The site on this target, a DUF5808 domain-containing protein from Micrococcales, posed a mixed chemical problem. Its loops placed an arginine among aromatic and aliphatic side chains, and a helix carried further positive charge. A binder had to cover the nonpolar surface while accommodating groups that are costly to strip of water.

Target sequence: MTGKRKGGGLKRLVTLATIALAAAAVVKELRKPGDERTWNGTVASVVPYDFRMPTVARAKERLWNPEASSVVGPRVFGVGWTVNVGKVVSLLRERLGS

Starting minibinder, 68 residues in two helices and their loops: DPIQKILIIINIIMQIIIDIIVEKVEEELEEEEEDEEEKKLKLLITYLILNFIKDIIIVLIYQYLQNQ

Structure prediction before any mutation:
Amino acid sequence: MTGKRKGGGLKRLVTLATIALAAAAVVKELRKPGDERTWNGTVASVVPYDFRMPTVARAKERLWNPEASSVVGPRVFGVGWTVNVGKVVSLLRERLGS
Amino acid sequence: DPIQKILIIINIIMQIIIDIIVEKVEEELEEEEEDEEEKKLKLLITYLILNFIKDIIIVLIYQYLQNQ
Repeated sequence: MTGKRKGGGLKRLVTLATIALAAAAVVKELRKPGDERTWNGTVASVVPYDFRMPTVARAKERLWNPEASSVVGPRVFGVGWTVNVGKVVSLLRERLGS
Repeated sequence: DPIQKILIIINIIMQIIIDIIVEKVEEELEEEEEDEEEKKLKLLITYLILNFIKDIIIVLIYQYLQNQ
């Protein structure tokens, strides 16, 4: 019996949307001539993607950079946004230290 | 680039695993019967932590593949 069709529908929708957007981003890059492929940019006009080599420097910049202008930015590798934990910690320390 | 293709595949697999984990955490939080807004906050934090770990893992996998 596999009757468990109801679950967190919103989360499954988000996961399916993320996979679909990732596929769309890959197709977008593959449709380009090879010398025009940057493997980063936006899909659906607003969703960032980055399939470039995930260097330690970029990971730190996106995940742990207290000097960032915003808490939310592009993911290190893949489609969508991520939270800059270093910025969050910096903001929390500022708020708690006052 | 064959390394890039491998990383894309690994990233998708890890994203699916993260979704499964978040779903199980949601089921556990529903049994606790906490406030609906607090449940949503805890799920968001769990999701963010798991994605943070995934990004670190993918960087490490790339470093390993590059050093072969």

All structures and binding outcomes here were computed, and none was measured experimentally. Each step edited the parent sequence, meaning the best design up to that point. Target residues are labelled as such, and all others belong to the binder.

## Step 1

The edits were I to N at position 8, E to D at 26, N to Y at 51 and Y to M at 62. I8 had touched target F51 and F77, E26 target K11, N51 target R75, and Y62 target M53 and P54. Together the edits lowered predicted stickiness and were dropped. No reliable complex emerged, so the cause remained unclear.

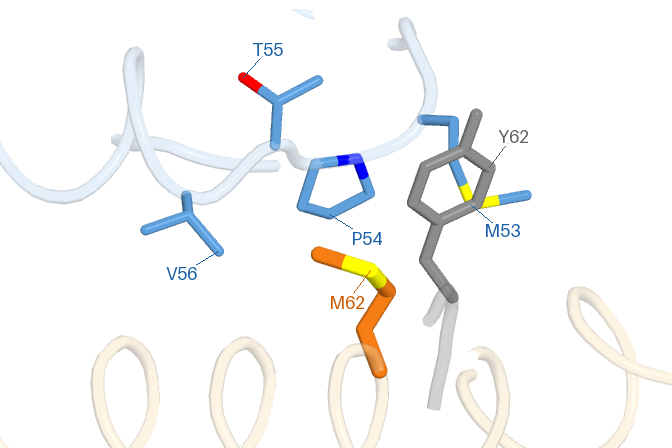
Y to M at position 62 is shown near target M53 and P54, with the old side chain gray, the new one orange and target residues blue. In every panel, a dashed line is a polar contact in that particular model; a bond that most other predictions lack is treated as absent in the text.

## Step 2

This step combined I to R at position 8, E to Q at 26, L to G at 48 and N to V at 51. Alongside the contacts just described, L48 had rested on target V83. The variant performed worse in the prediction than the parent sequence. Its placement was uncertain, but a charge facing aromatic rings and a glycine within a helix were plausible liabilities.

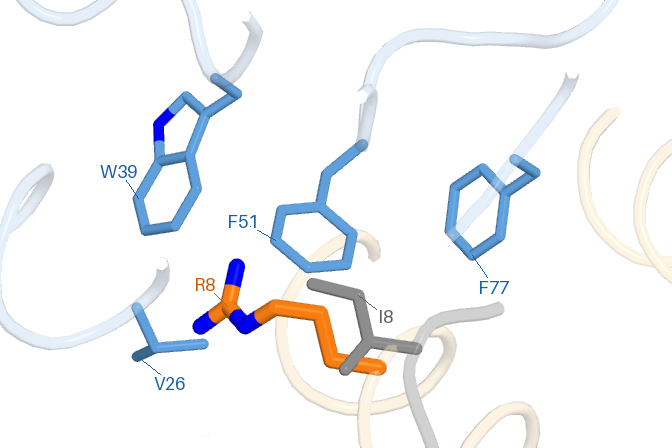
I to R at position 8 is shown near target F51 and F77.

## Step 3

N to I at position 11 and I to V at 58 replaced residues lying against target F77. Binding was expected to be weaker than the parent sequence's. The binder could not be placed reliably, leaving the loss unexplained.

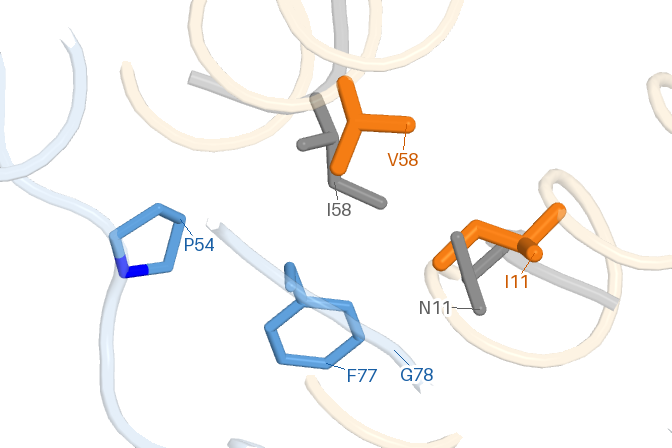
N to I at position 11 and I to V at 58 appear with target F77.

## Step 4

The edits were F to Y at position 52, which had touched target L63 and V85, and I to M at 58, which had touched target F77. The prediction placed the pair above the parent sequence, and both were carried forward.

Y52 kept its packing and added a hydrogen bond to the backbone of target L63, while M58 stayed on target F77. D55 also gained a backbone partner in target V76. Adding polar bonds without surrendering nonpolar contact probably helped, although neither edit was tested alone.

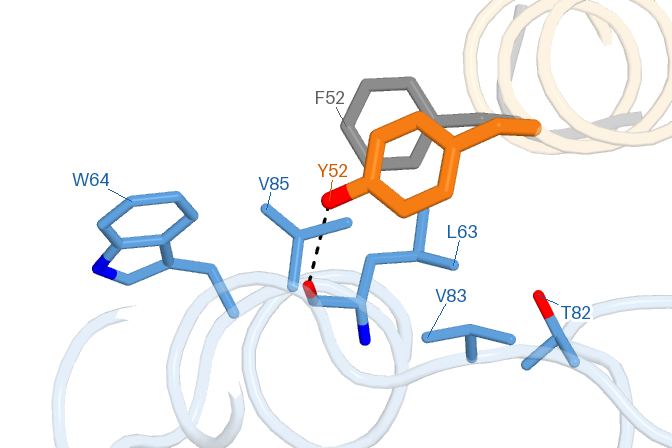
F to Y at position 52 is shown with target L63 and V85.

## Step 5

I to Y at position 3 accompanied Q to Y at 4. I3 had touched target M53, while Q4 had contacted target W39 and hydrogen-bonded to the backbone of target F51. The mutant was predicted to bind less avidly than the parent sequence. Y4 kept the bond but shifted to target M53, and Y3 found no lasting partner. L7 and I8 lost aromatic contacts, suggesting that the bulky rings displaced the first helix.

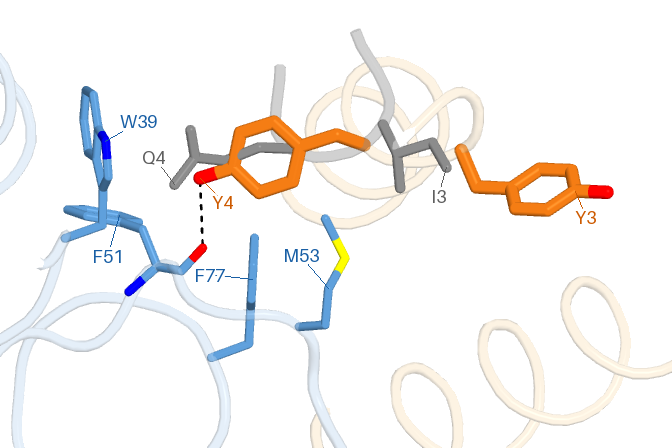
I to Y at position 3 and Q to Y at 4 appear with target W39, F51 and M53.

## Step 6

Y to F at position 62 removed the hydroxyl from a ring lying on target M53, P54 and T55. The modelled binder was about as sticky as before, and Y62 was retained. F62 made the same contacts, suggesting that the ring did most of the work.

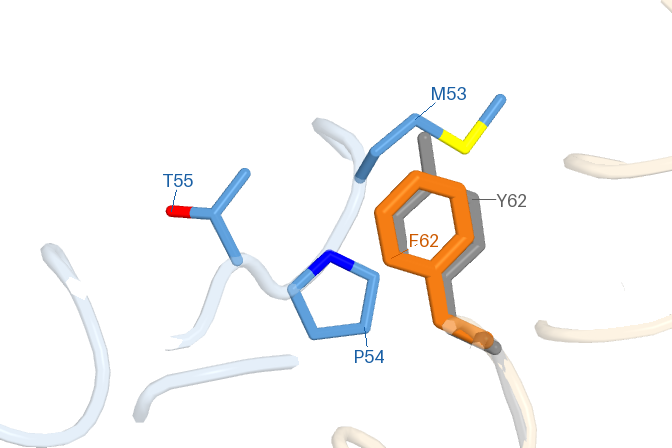
Y to F at position 62 is shown with target M53, P54 and T55.

## Step 7

The edits were D to G at position 1, Q to P at 4, D to H at 19 and M to I at 58. D1 had grazed target M53, Q4 had engaged target W39 and F51, D19 target T15, and M58 target F77. This form fared worse computationally than the parent sequence. H19 and I58 kept their partners, but G1 and P4 did not. Proline, a poor fit for most helical positions, may have contributed by removing the glutamine's hydrogen bond.

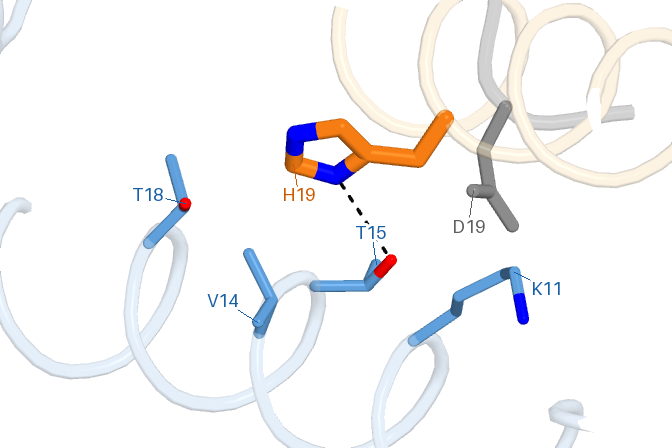
D to H at position 19 is shown near target T15.

## Step 8

K to Q at position 54 accompanied D to E at 55. K54 had bonded to the backbone of target F77 beside the like-charged target R75, with which D55 formed a salt bridge. Expected binding was on par with the parent sequence's, and neither edit was kept. Q54 hydrogen-bonded to target R75, whereas E55 reached target T82 and lost the salt bridge. A gain and a loss may have cancelled.

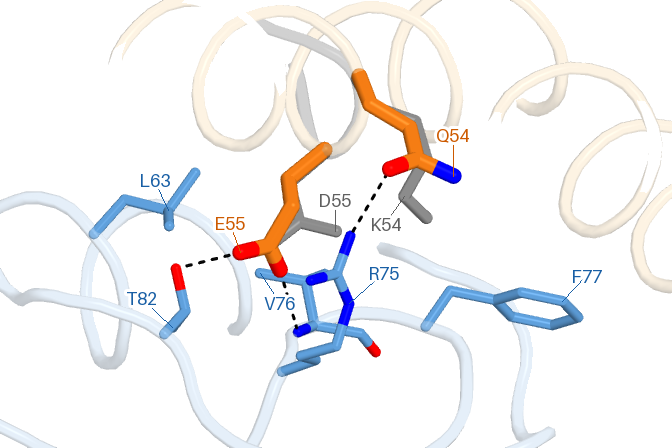
K to Q at position 54 and D to E at 55 appear with target R75 and T82.

## Step 9

The edits were I to S at position 8, which had packed against target F51 and F77, and E to G at 23, which had paired with target R12. The computation ranked the variant below the parent sequence. Both smaller residues only grazed the target, so lost packing, lost charge pairing or both probably mattered.

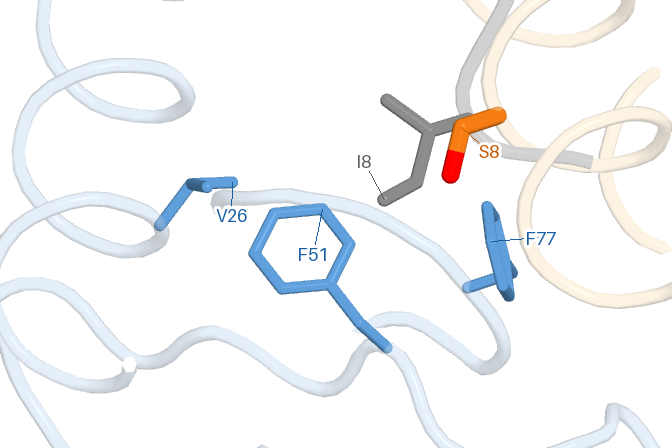
I to S at position 8 is shown with target F51 and F77.

## Step 10

K to Q at position 54 was tested alone, replacing the lysine beside target R75. The mutant was expected to bind more avidly and became the parent sequence. Q54 hydrogen-bonded to target R75 and N11 to the backbone of target F77, although Y52 lost its hydrogen bond.

Exchanging charge repulsion for a neutral polar partner likely explained the gain. By comparison, E55 appeared to have offset this benefit in step 8, despite carrying the same charge as aspartate.

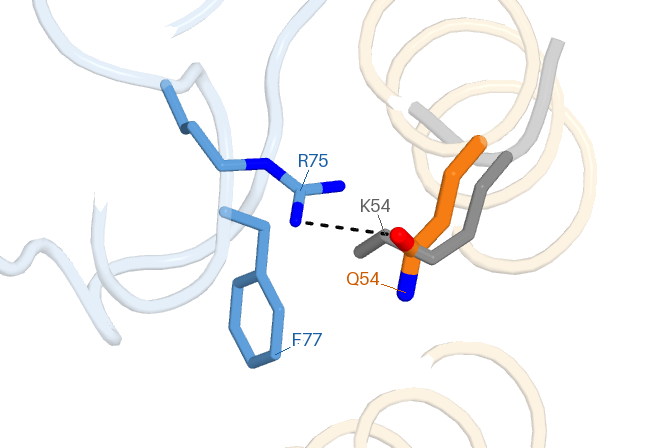
K to Q at position 54 is shown with target R75 and F77.

## Step 11

L to F at position 44 altered a residue with no persistent target contact. Predicted stickiness was essentially unchanged, and the edit was dropped. F44 likewise found no partner, which probably explained the indifference.

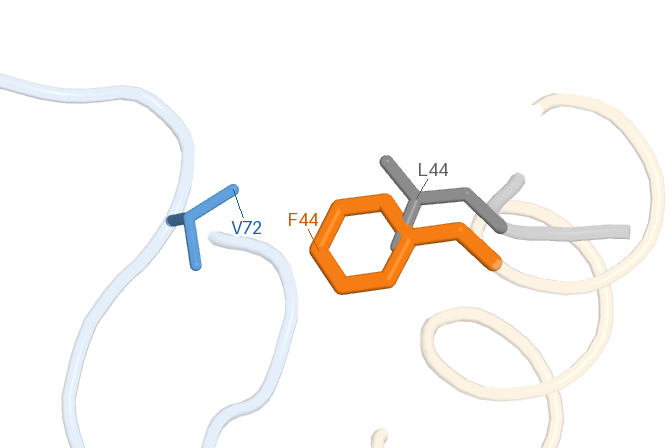
L to F at position 44 is shown with target V72.

## Step 12

The edits were I to L at position 3, which had touched target M53, and D to L at 55. D55 had paired with target R75 and hydrogen-bonded to the backbone of target V76 and F77. This form performed far worse in the prediction than the parent sequence. No dependable complex emerged, but leucine could make none of those polar bonds and was the likelier cause.

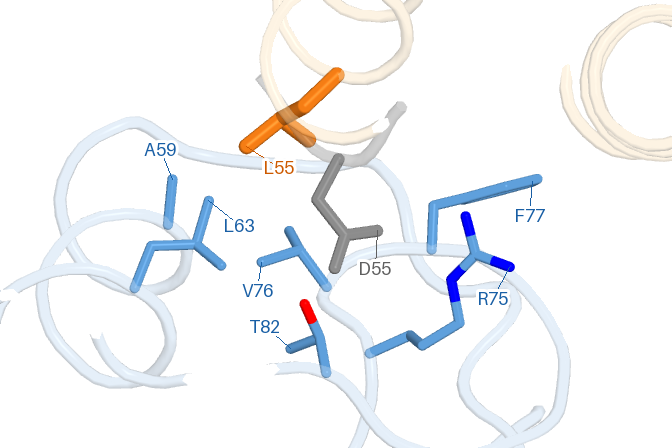
D to L at position 55 is shown with target R75, V76 and F77.

## Step 13

N to M at position 11 accompanied I to E at 56. N11 had bonded to the backbone of target F77, and I56 had brushed target L63. Expected binding roughly matched that of the parent sequence, which was retained. M11 lay against target F51 and F77, and E56 hydrogen-bonded to target W64. These gains may have balanced lost hydrogen bonds to target F77 and R75.

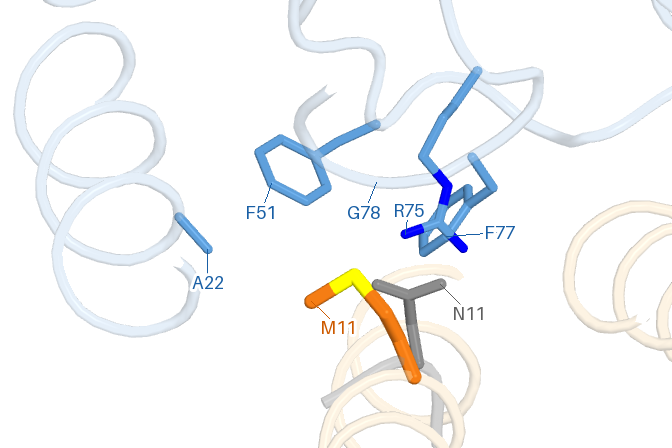
N to M at position 11 is shown with target F51 and F77.

## Step 14

The edits were I to V at position 8, on target F51 and F77, and E to D at 23, which by then lacked a stable partner. The prediction put the pair below the parent sequence. V8 still reached both rings, D23 only skimmed the target, and N11, Q15 and I16 lost contacts. Either shortening may have unsettled the first helix.

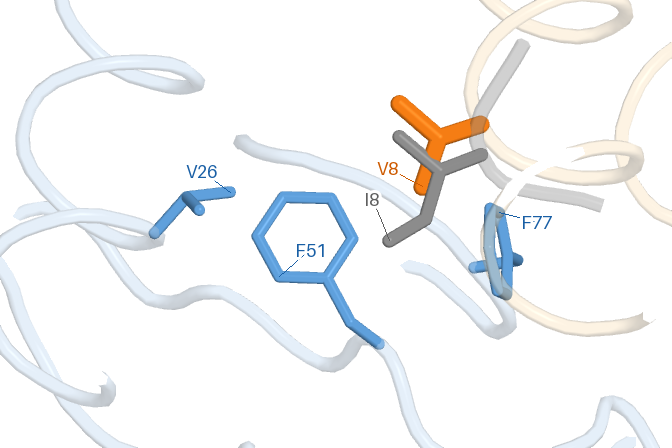
I to V at position 8 is shown with target F51 and F77.

## Step 15

P to N at position 2 and V to L at 22 changed residues that then made no consistent target contact. The mutant was predicted to bind more avidly and became the parent sequence. Neither new residue engaged the target, so their contacts did not explain the gain. Leucine's greater preference for helices was one possible factor.

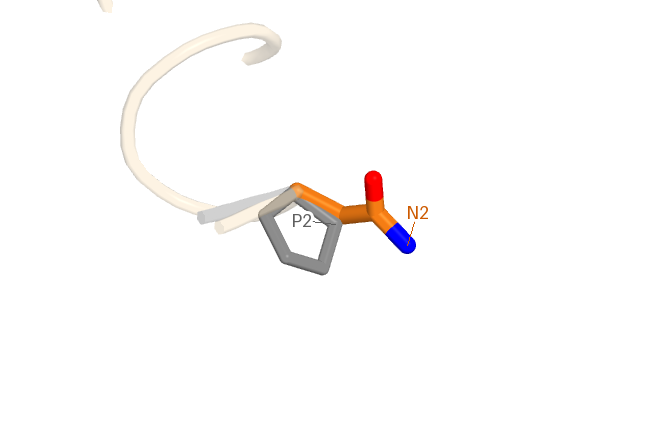
P to N at position 2 is shown, with no target residue close enough to draw.

## Step 16

E to D at position 23 shortened a side chain now resting on target K11. The edit made the modelled binder less sticky and was dropped. D23 scarcely reached that lysine, and Q15, I16 and L48 lost packing, suggesting that the shorter acid fitted this background poorly.

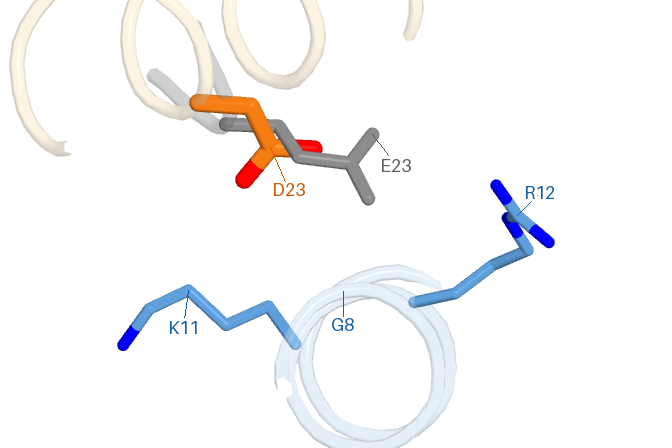
E to D at position 23 is shown with target K11 and R12.

## Step 17

E to D at position 23, beside target K11, was paired with L to E at 41, which had no regular target partner. Predicted performance was worse than the parent sequence's. D23 again only brushed target K11, and E41, still unpartnered, apparently offered no rescue.

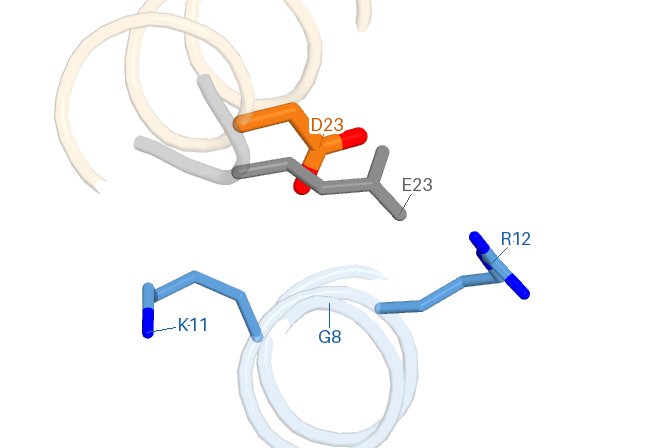
E to D at position 23 appears with target G8, K11 and R12.

## Step 18

E to D at position 23 and L to E at 41 were joined by Q to I at 15 and E to I at 34. Q15 had touched target T18 and E23 target K11, while E34 and L41 lacked steady partners. The computation ranked this variant above the parent sequence, and all four edits were kept.

I15 packed against target I19, D23 formed salt bridges with target K11 and R12, and D19 engaged target R12 and T15. Comparison with step 17 pointed to position 15, position 34 or both. Plausibly, the nonpolar I15 seated the helix so that its acids met the target's basic residues.

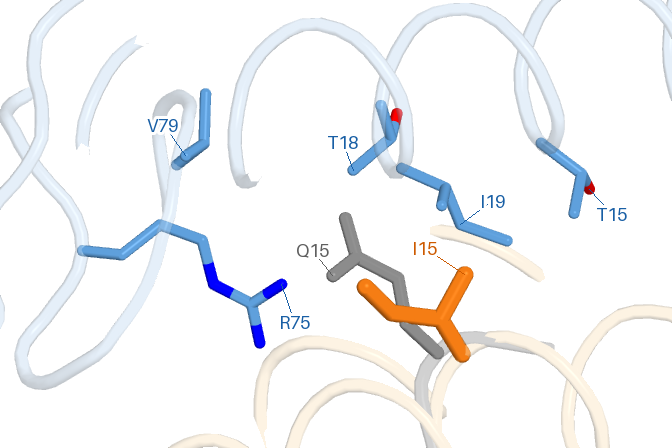
Q to I at position 15 is shown with target T18 and I19.

## Step 19

The edits were Q to F at position 4, L to I at 7, Q to Y at 54 and V to S at 59. Q4 and Q54 had hydrogen-bonded to target F51 and R75, respectively, while L7 and V59 had packed around target P54. The mutant was expected to bind far less avidly than the parent sequence. Its placement was unresolved, though disruption of both polar bonds and packing was a reasonable explanation.

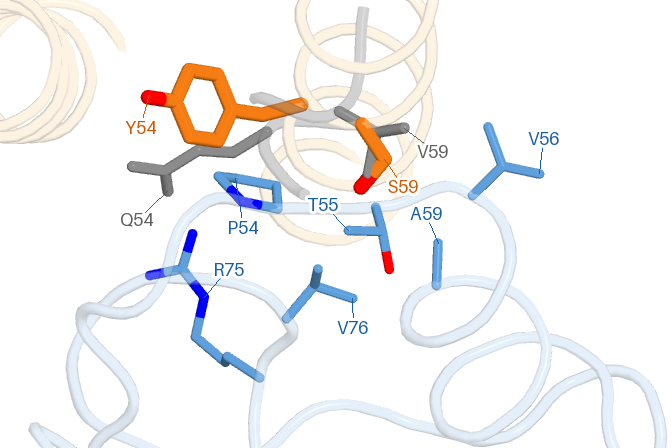
V to S at position 59 and Q to Y at 54 appear with target P54, V56 and R75.

## What the predictions favored

The best design came from step 18, retained the edits of steps 4, 10 and 15, and was predicted to bind far better than the start.

Final sequence: DNIQKILIIINIIMIIIIDIILDKVEEELEEEEIDEEEKKEKLLITYLILNYIQDIIMVLIYQYLQNQ

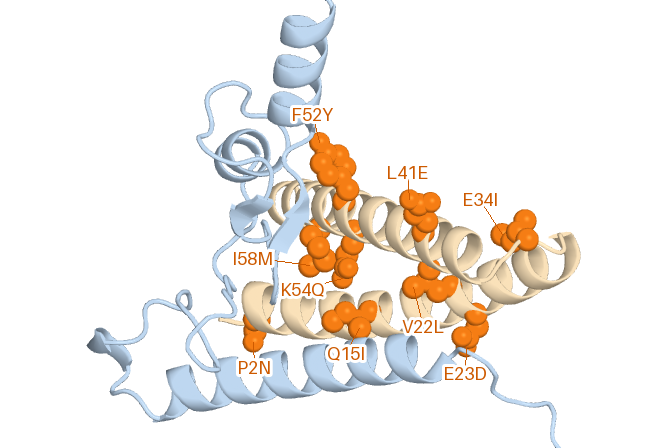
The final complex is shown with the target pale blue, the binder pale orange and side chains that differ from the start as orange spheres.

The predictions favored a polar center around target R75: aspartate at 55 for the salt bridge and backbone bonds, flanked by neutral N51 and Q54. Around it, they favored nonpolar cover, with L7, I8 and M58 on target F77, V59 and an aromatic ring at 62 on target P54, and Y52 on target L63 and V85. Q4 tied the first helix to the target backbone. Farther along, I15 met target I19, and acids at 19, 23 and 26 faced target K11 and R12, although aspartate at 23 was favored only alongside other edits.

The predictions argued against lysine at 54 and a longer acid at 55. Less certainly, because the edits came in groups, they disfavored a nonpolar residue at 55, smaller or polar residues at 8, and aromatic rings or proline at 4.